# Reshaping a minibinder against glutathione S-transferase

The surface this binder covers is mostly helical: a stretch of hydrophobic and small side chains, bordered by acidic residues and arginines. It belongs to a glutathione S-transferase sequence from Enterobacteriaceae, and the 94-residue minibinder was modelled lying across it with its first and third helices.

Target sequence: MLPRDPMAALKVRQLEALADGIMDAALVSVREQARPAAQQSETELLRQREKINRSLDMLESYLSDGTLKTDTVNLATIAIACAVGYLNFRRVAPGWCVSRPHLVKLVERFSTRKLCPHRSAKGLTRIMSA

Starting binder: HPSEEEKEEQKIILEIFEKLLKHFAKILGDFDEEDEEFSTLLKDAEENFEELKEAFENGKLSPEAIKKQFRFLIALAKYIYKKSDEEEEKLEKQ

Computed backbone of the complex, before any changes:
Amino acid sequence: MLPRDPMAALKVRQLEALADGIMDAALVSVREQARPAAQQSETELLRQREKINRSLDMLESYLSDGTLKTDTVNLATIAIACAVGYLNFRRVAPGWCVSRPHLVKLVERFSTRKLCPHRSAKGLTRIMSA
Amino acid sequence: HPSEEEKEEQKIILEIFEKLLKHFAKILGDFDEEDEEFSTLLKDAEENFEELKEAFENGKLSPEAIKKQFRFLIALAKYIYKKSDEEEEKLEKQ
Repeated sequence: MLPRDPMAALKVRQLEALADGIMDAALVSVREQARPAAQQSETELLRQREKINRSLDMLESYLSDGTLKTDTVNLATIAIACAVGYLNFRRVAPGWCVSRPHLVKLVERFSTRKLCPHRSAKGLTRIMSA
Repeated sequence: HPSEEEKEEQKIILEIFEKLLKHFAKILGDFDEEDEEFSTLLKDAEENFEELKEAFENGKLSPEAIKKQFRFLIALAKYIYKKSDEEEEKLEKQ
């Protein structure tokens, strides 16, 4: 539900807009990848991946500083869950959960399974070691 | 008899509900095969949203009606994760 504090309500709108941008970038990436391989732009796919990662980092920052609580169900958390769920379903950003524990905790409220440990442990170790 | 501030907040809520429904519709269109359960849930959420818009225009939008829409959106979001788990199980069996 929306918070009653006007400043908190404005923040919900801002967080929803970030999630909306992730969804748009993910959909663009899926459409690009559906094109014949010779017509696909690696540069465009990289650009979309960078937009997604920047937005995920911003969301994690807001969750870690308490701007958005991971145990709350509101318009922002639903929008975030939708965007990350789509990333997870289409595997557009396979590293979405790396170094983003607050984001993982939030979206696991919508899943019956643990999301990040179920993915590649080797991939997580390599990324964390780099 | 909502105040002007309450009407503005309700308008923001409805705008966000509409954007979320559009995202769920795009996801449905991206599924590799028809998904009747997701499609039915989305149709129900869209019908409830039309009722919310009508109630808003008549000054009768209630917190209970808003909570009902939240439940539809939560169910849609949970369904995406269920679908993702099913796809991962298929890949693991290969």

All structures here were computed, as was every verdict on whether a change helped, hurt or preserved binding; nothing was measured. A script made each variant from the best design so far, the incumbent, against which it was then compared.

## 1. I80→T

The binder's I80, in helix 3, rested against target C82 and G85. Honestly, the I80→T mutant looked like a big step backward in the predictions. No reliable bound arrangement emerged. Threonine keeps isoleucine's branching but adds a hydroxyl, which probably suited this snug, nonpolar spot poorly.

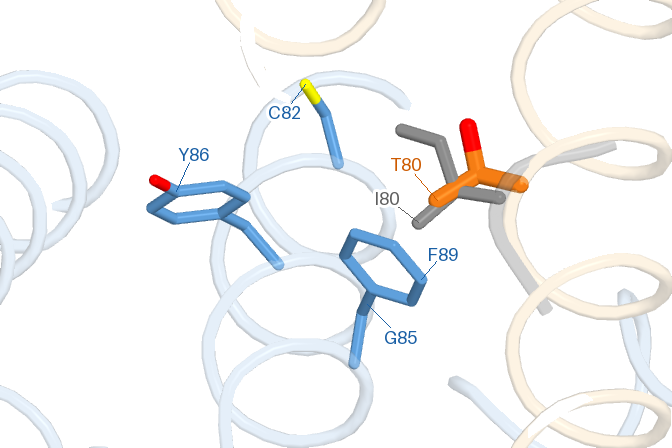
I80→T near target C82, G85, Y86 and F89, with the old side chain gray, the new one orange and target residues blue. These views use one predicted model apiece and draw its polar contacts as dashes; a bond that most other predictions lack is treated as absent in the text.

## 2. D30→E and E92→L

Binder D30, at the end of helix 1, hydrogen-bonded to target Y86 and formed a salt bridge with R90. E92, in helix 3, had no lasting contact. Together, these changes were predicted to strengthen binding, and the variant became the incumbent.

E30 kept the old interactions, lay against target R90 and added a backbone hydrogen bond to it, although binder D32 lost its own bridge to that arginine. L92 only grazed target K122. Glutamate's extra reach is a plausible explanation, but neither change was tried alone.

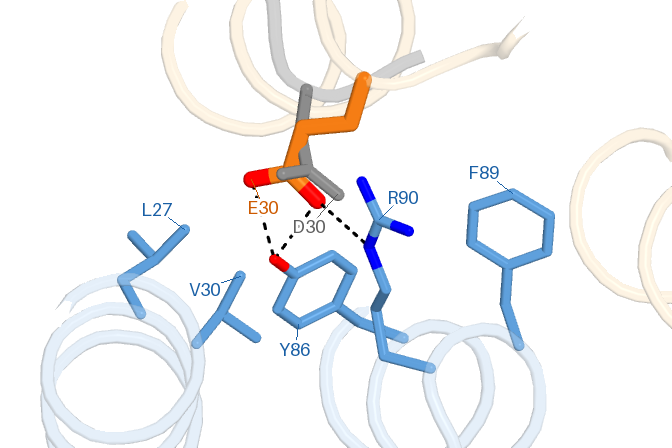
D30→E beside target Y86, F89 and R90.

## 3. E30→Y and Y81→H

Binder E30 engaged target Y86 and R90. Binder Y81, in helix 3, nestled among target A81, G85, V107, F110, S111 and L115, hydrogen-bonding to the backbone of the first two. What this pair produced in the model was much weaker binding.

Y30 touched target L27 but gave up Y86 and the salt bridge. The smaller H81 lost the hydrogen bond to target G85 and no longer packed against A81 or L115. Either set of losses could have been responsible.

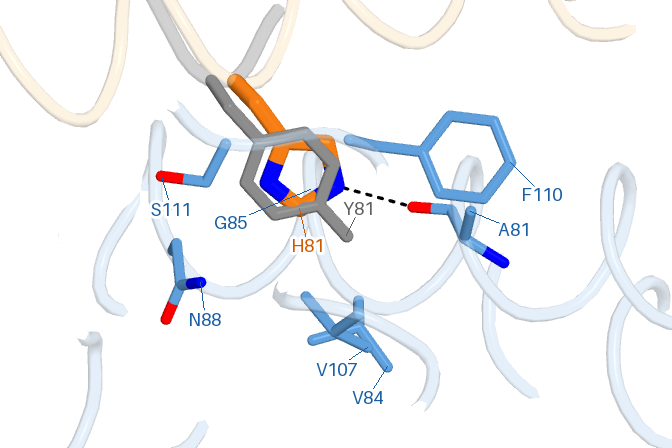
Y81→H among target A81, G85, V107, F110 and S111.

## 4. K83→R and E89→A

In helix 3, binder K83 leaned on target F89, while binder E89 paired with target R113. The double mutant looked like a major setback for predicted binding, and the model could not place it with confidence. Alanine cannot form the salt bridge, and arginine's broader tip may have fitted poorly, but their effects could not be separated.

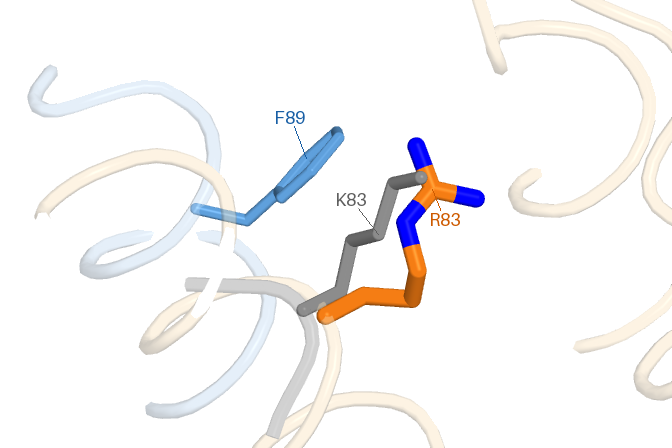
K83→R next to target F89.

## 5. E89→Y and L92→T

Near the binder's C-terminus, E89 bridged to target R113 and L92 brushed target K122. These changes sharply weakened predicted binding. Neither new residue held a steady contact, and binder I80 slipped off target C82. Losing an acid near R113 may have contributed, though the contacts hardly explain so large a drop.

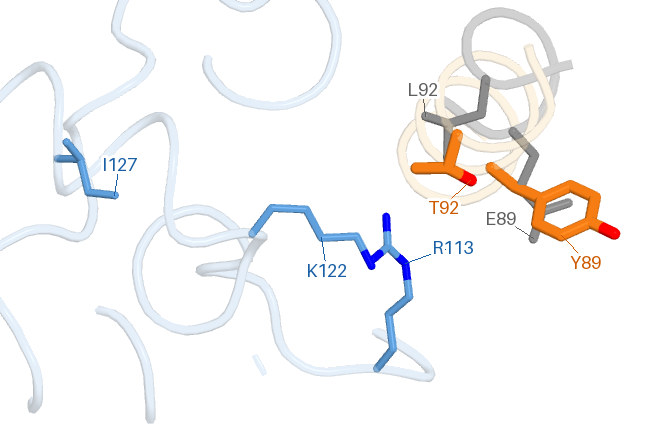
E89→Y and L92→T with target R113, K122 and I127.

## 6. E9→S and L91→E

Binder E9, early in helix 1, skimmed target L2, P3 and R4. L91, late in helix 3, just reached target R91. What came out was far weaker predicted binding, with no dependable placement. Such faint contacts do not account for it. Serine favors helices less than glutamate does, so the binder's own structure may have suffered.

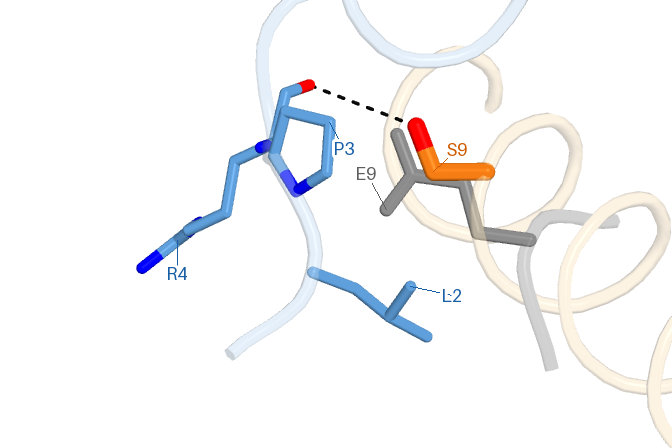
E9→S near target L2, P3 and R4.

## 7. F31→H and Y81→R

Binder F31, in the loop after helix 1, lay against target F89, and Y81 filled the pocket between target G85 and F110. Honestly, this mutant looked much worse in the calculations, which found no convincing complex. Both changes put more polar groups where aromatic rings had packed, and burying arginine's charge would probably be especially costly.

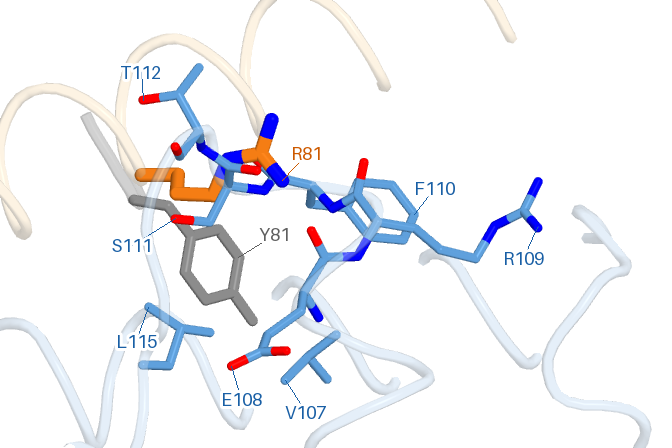
Y81→R, with the variant laid onto the earlier design's pose, near target V107, F110, S111 and L115.

## 8. E5→K

E5, near the start of helix 1, had no persistent contact with the target. This charge reversal in the binder strengthened predicted binding and was carried forward. K5 merely brushed target P6, while binder S84 lost a hydrogen bond to the backbone of target N88. The gain belonged to this single change, but the contacts do not explain it.

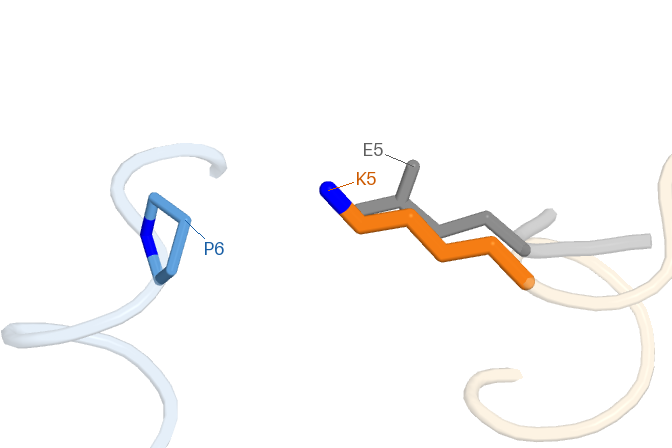
E5→K beside target P6.

## 9. K5→Y and F31→Y

Binder K5 grazed target P6, and F31 sat on target F89. What these two tyrosines produced was a steep fall in computed binding.

Y5 hydrogen-bonded to the backbone of target R4. Y31 left target F89 for L27, V30, Y86 and R90. Meanwhile, binder E30 lost Y86 and swapped its salt bridge from target R90 to R31. The new contacts apparently failed to pay for that rearrangement.

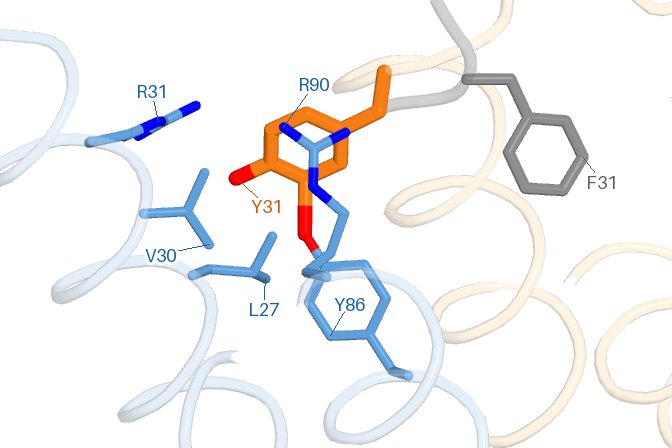
F31→Y, with the old binder laid onto the new pose, near target L27, V30, R31, Y86 and R90.

## 10. I16→M and E89→Q

Binder I16, in helix 1, packed against target E16 and L75. Binder E89 by now made only glancing contact with target R113. The mutant looked like a step backward in the model.

M16 kept its neighbors and also reached target L2 and R13, while Q89 still skimmed R113. However, binder I13 lost target L75, and E30 lost its hydrogen bond to target Y86. The longer methionine may have disturbed the fit around L75.

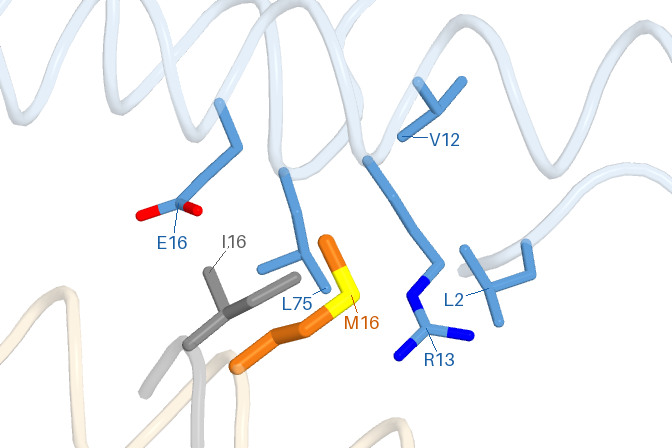
I16→M among target L2, R13, E16 and L75.

## 11. I13→S and I16→Y

These helix 1 isoleucines shared target L75, with I13 also touching target L2 and I16 touching target E16. Replacing both was predicted to weaken binding severely, and no trustworthy complex was found. Serine probably left a hydrophobic patch uncovered, while tyrosine may have crowded the site next door.

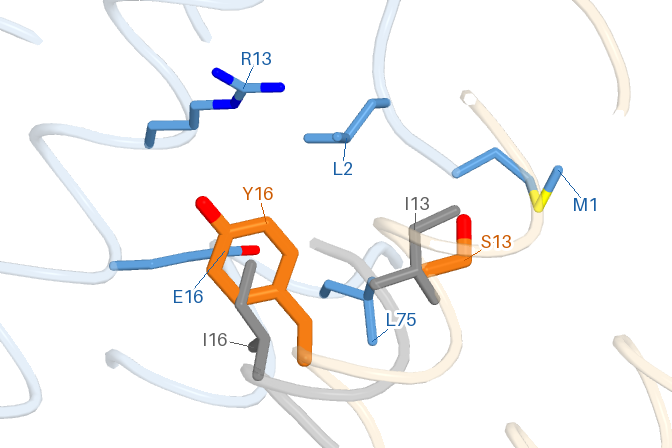
I13→S and I16→Y near target L2, R13, E16 and L75.

## 12. Y81→N and S84→T

Binder Y81 occupied its pocket by target F110. One turn along, S84 hydrogen-bonded to target N88 and touched F89. The result was much weaker predicted binding, without a credible docked structure. Asparagine is probably too short and polar to replace tyrosine's ring, and threonine adds a branch close to the target. Either could have mattered.

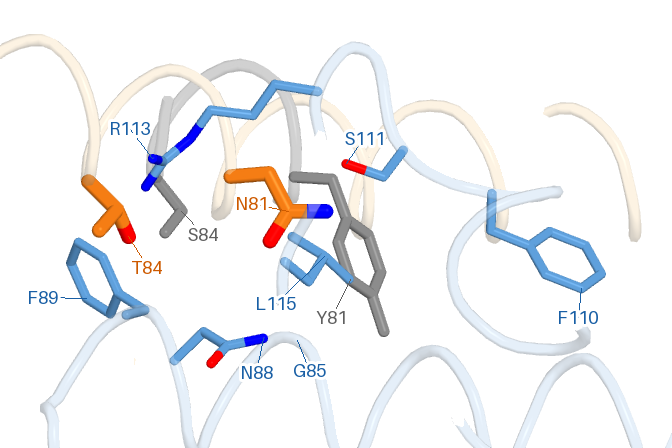
Y81→N and S84→T near target G85, N88, F89 and F110.

## 13. L73→Y and E87→K

In helix 3, binder L73 contacted target I78, and E87 contacted target F89. Honestly, the computed binding of this mutant looked worse. Y73 stayed on I78 without gaining partners. K87 kept F89 and hydrogen-bonded to its backbone, but brought a positive charge close to target R90. Repulsion may have outweighed the new bond.

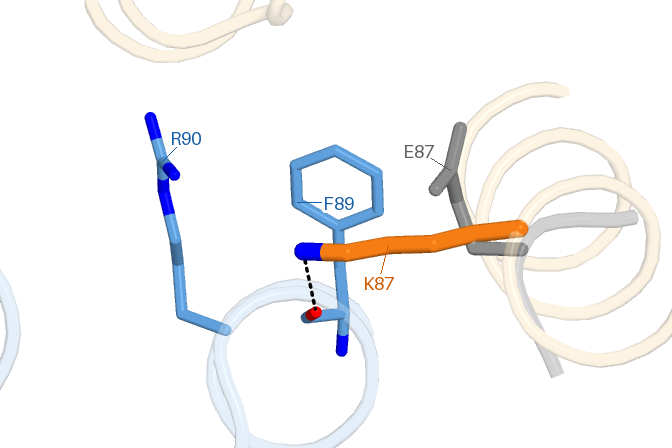
E87→K beside target F89 and R90.

## 14. K26→I and I80→V

Binder K26, in helix 1, touched target L27 and lay near the like-charged target R31. I80 sat against target C82 and G85. These changes in the binder tightened predicted binding, making this the new incumbent.

I26 kept L27 without the charge conflict. V80 held only G85, and binder S84 gained packing against target N88. Relief of repulsion is a reasonable guess for the gain. Valine is shaped much like the threonine of variant 1, suggesting that polarity, more than size, had been the problem at position 80.

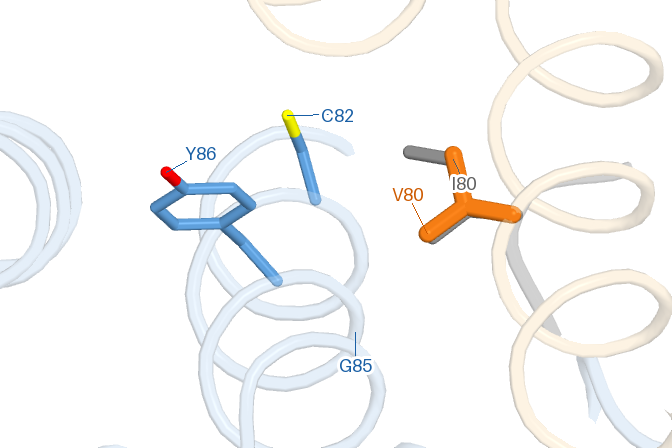
I80→V near target C82, G85 and Y86.

## 15. H23→R and S84→A

Binder H23, in helix 1, hydrogen-bonded to target D20 and packed against it and M23. S84 hydrogen-bonded to target N88 and touched both N88 and F89. What this pair produced was tighter predicted binding, and both changes were kept.

R23 formed salt bridges with target D20 and D24 while staying on M23. A84 preserved the packing without hydrogen bonds, and binder E30 loosened its contact with target R90. A long, positive side chain suits that acidic patch, though helix-friendly alanine may also have helped.

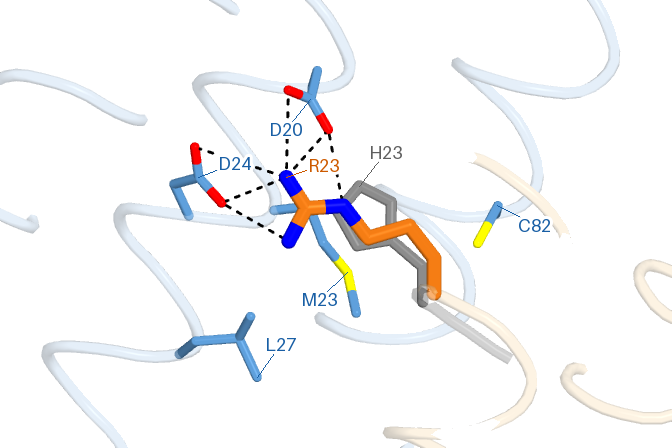
H23→R near target D20, M23 and D24.

## 16. E30→Q and L92→F

Binder E30 still hydrogen-bonded to target Y86 and bridged to R90, while L92 had no regular partner. In the predictions, this mutant looked like a wash, so the incumbent stayed.

Q30 hydrogen-bonded to both target residues, and F92 found nothing to hold. Binder I27 gained target F89, while binder E88 lost a salt bridge to target R113. Polar reach may matter more than charge at position 30.

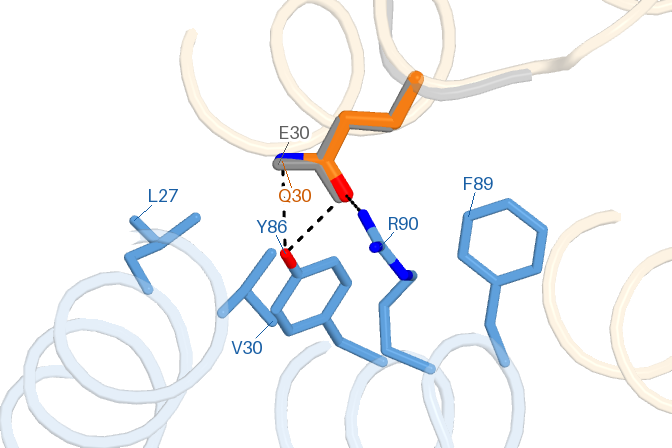
E30→Q beside target Y86 and R90.

## 17. A77→M and E87→Y

In helix 3, binder A77 faced target F110, and E87 lay on target F89. The two changes were predicted to weaken binding greatly. M77 added target I78, A81 and C82 to its neighbors, while Y87 traded F89 for target R91. Methionine may have overfilled a tight space, or leaving F89 may have been costly.

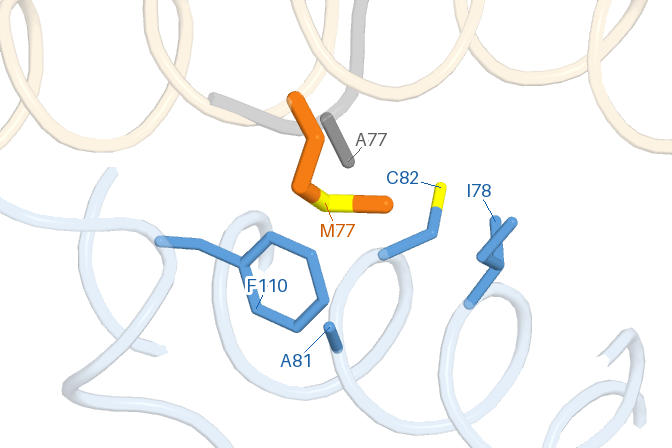
A77→M among target I78, A81, C82 and F110.

## What this target wants

The best design was variant 15, carrying E5→K, H23→R, K26→I, D30→E, I80→V, S84→A and E92→L. Its predicted binding was far better than the starting binder's, and its interface was modelled with confidence.

Final binder: HPSEKEKEEQKIILEIFEKLLKRFAIILGEFDEEDEEFSTLLKDAEENFEELKEAFENGKLSPEAIKKQFRFLIALAKYVYKKADEEEEKLLKQ

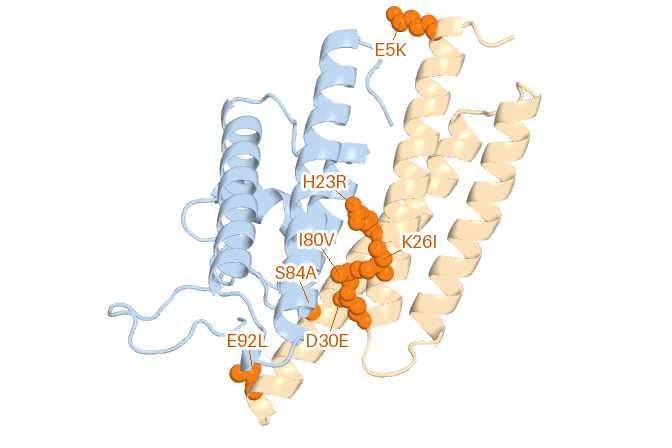
The final complex, with the target pale blue, the binder pale orange and side chains that differ from the start as orange spheres.

The predictions favor a hydrophobic center. Binder I13, I16, F17, L20, F70, L73 and I74 covered the target's L75 and I78 region, and F31 met target F89. Binder Y81 supplied both a ring for the pocket by target F110 and hydrogen bonds to the target backbone; every variant replacing it fared much worse. Nearby, the models favor compact, nonpolar side chains at binder positions 77, 80 and 84.

Around that center, they favor matching the local chemistry: arginine at binder 23 for target D20 and D24, a nonpolar residue at 26 by target L27, glutamate or glutamine at 30 for target Y86 and R90, and acids near the end of helix 3 for target R113. Lysine at binder 5 was favored too, for unclear reasons.

The predictions argue against a polar residue at binder 80, extra bulk at 16 or 77, and positive charge facing target R31 or R90. Most of these lessons came from paired changes, so they remain inferences. Extra contacts alone were a poor guide, since several variants gained them and still lost predicted binding.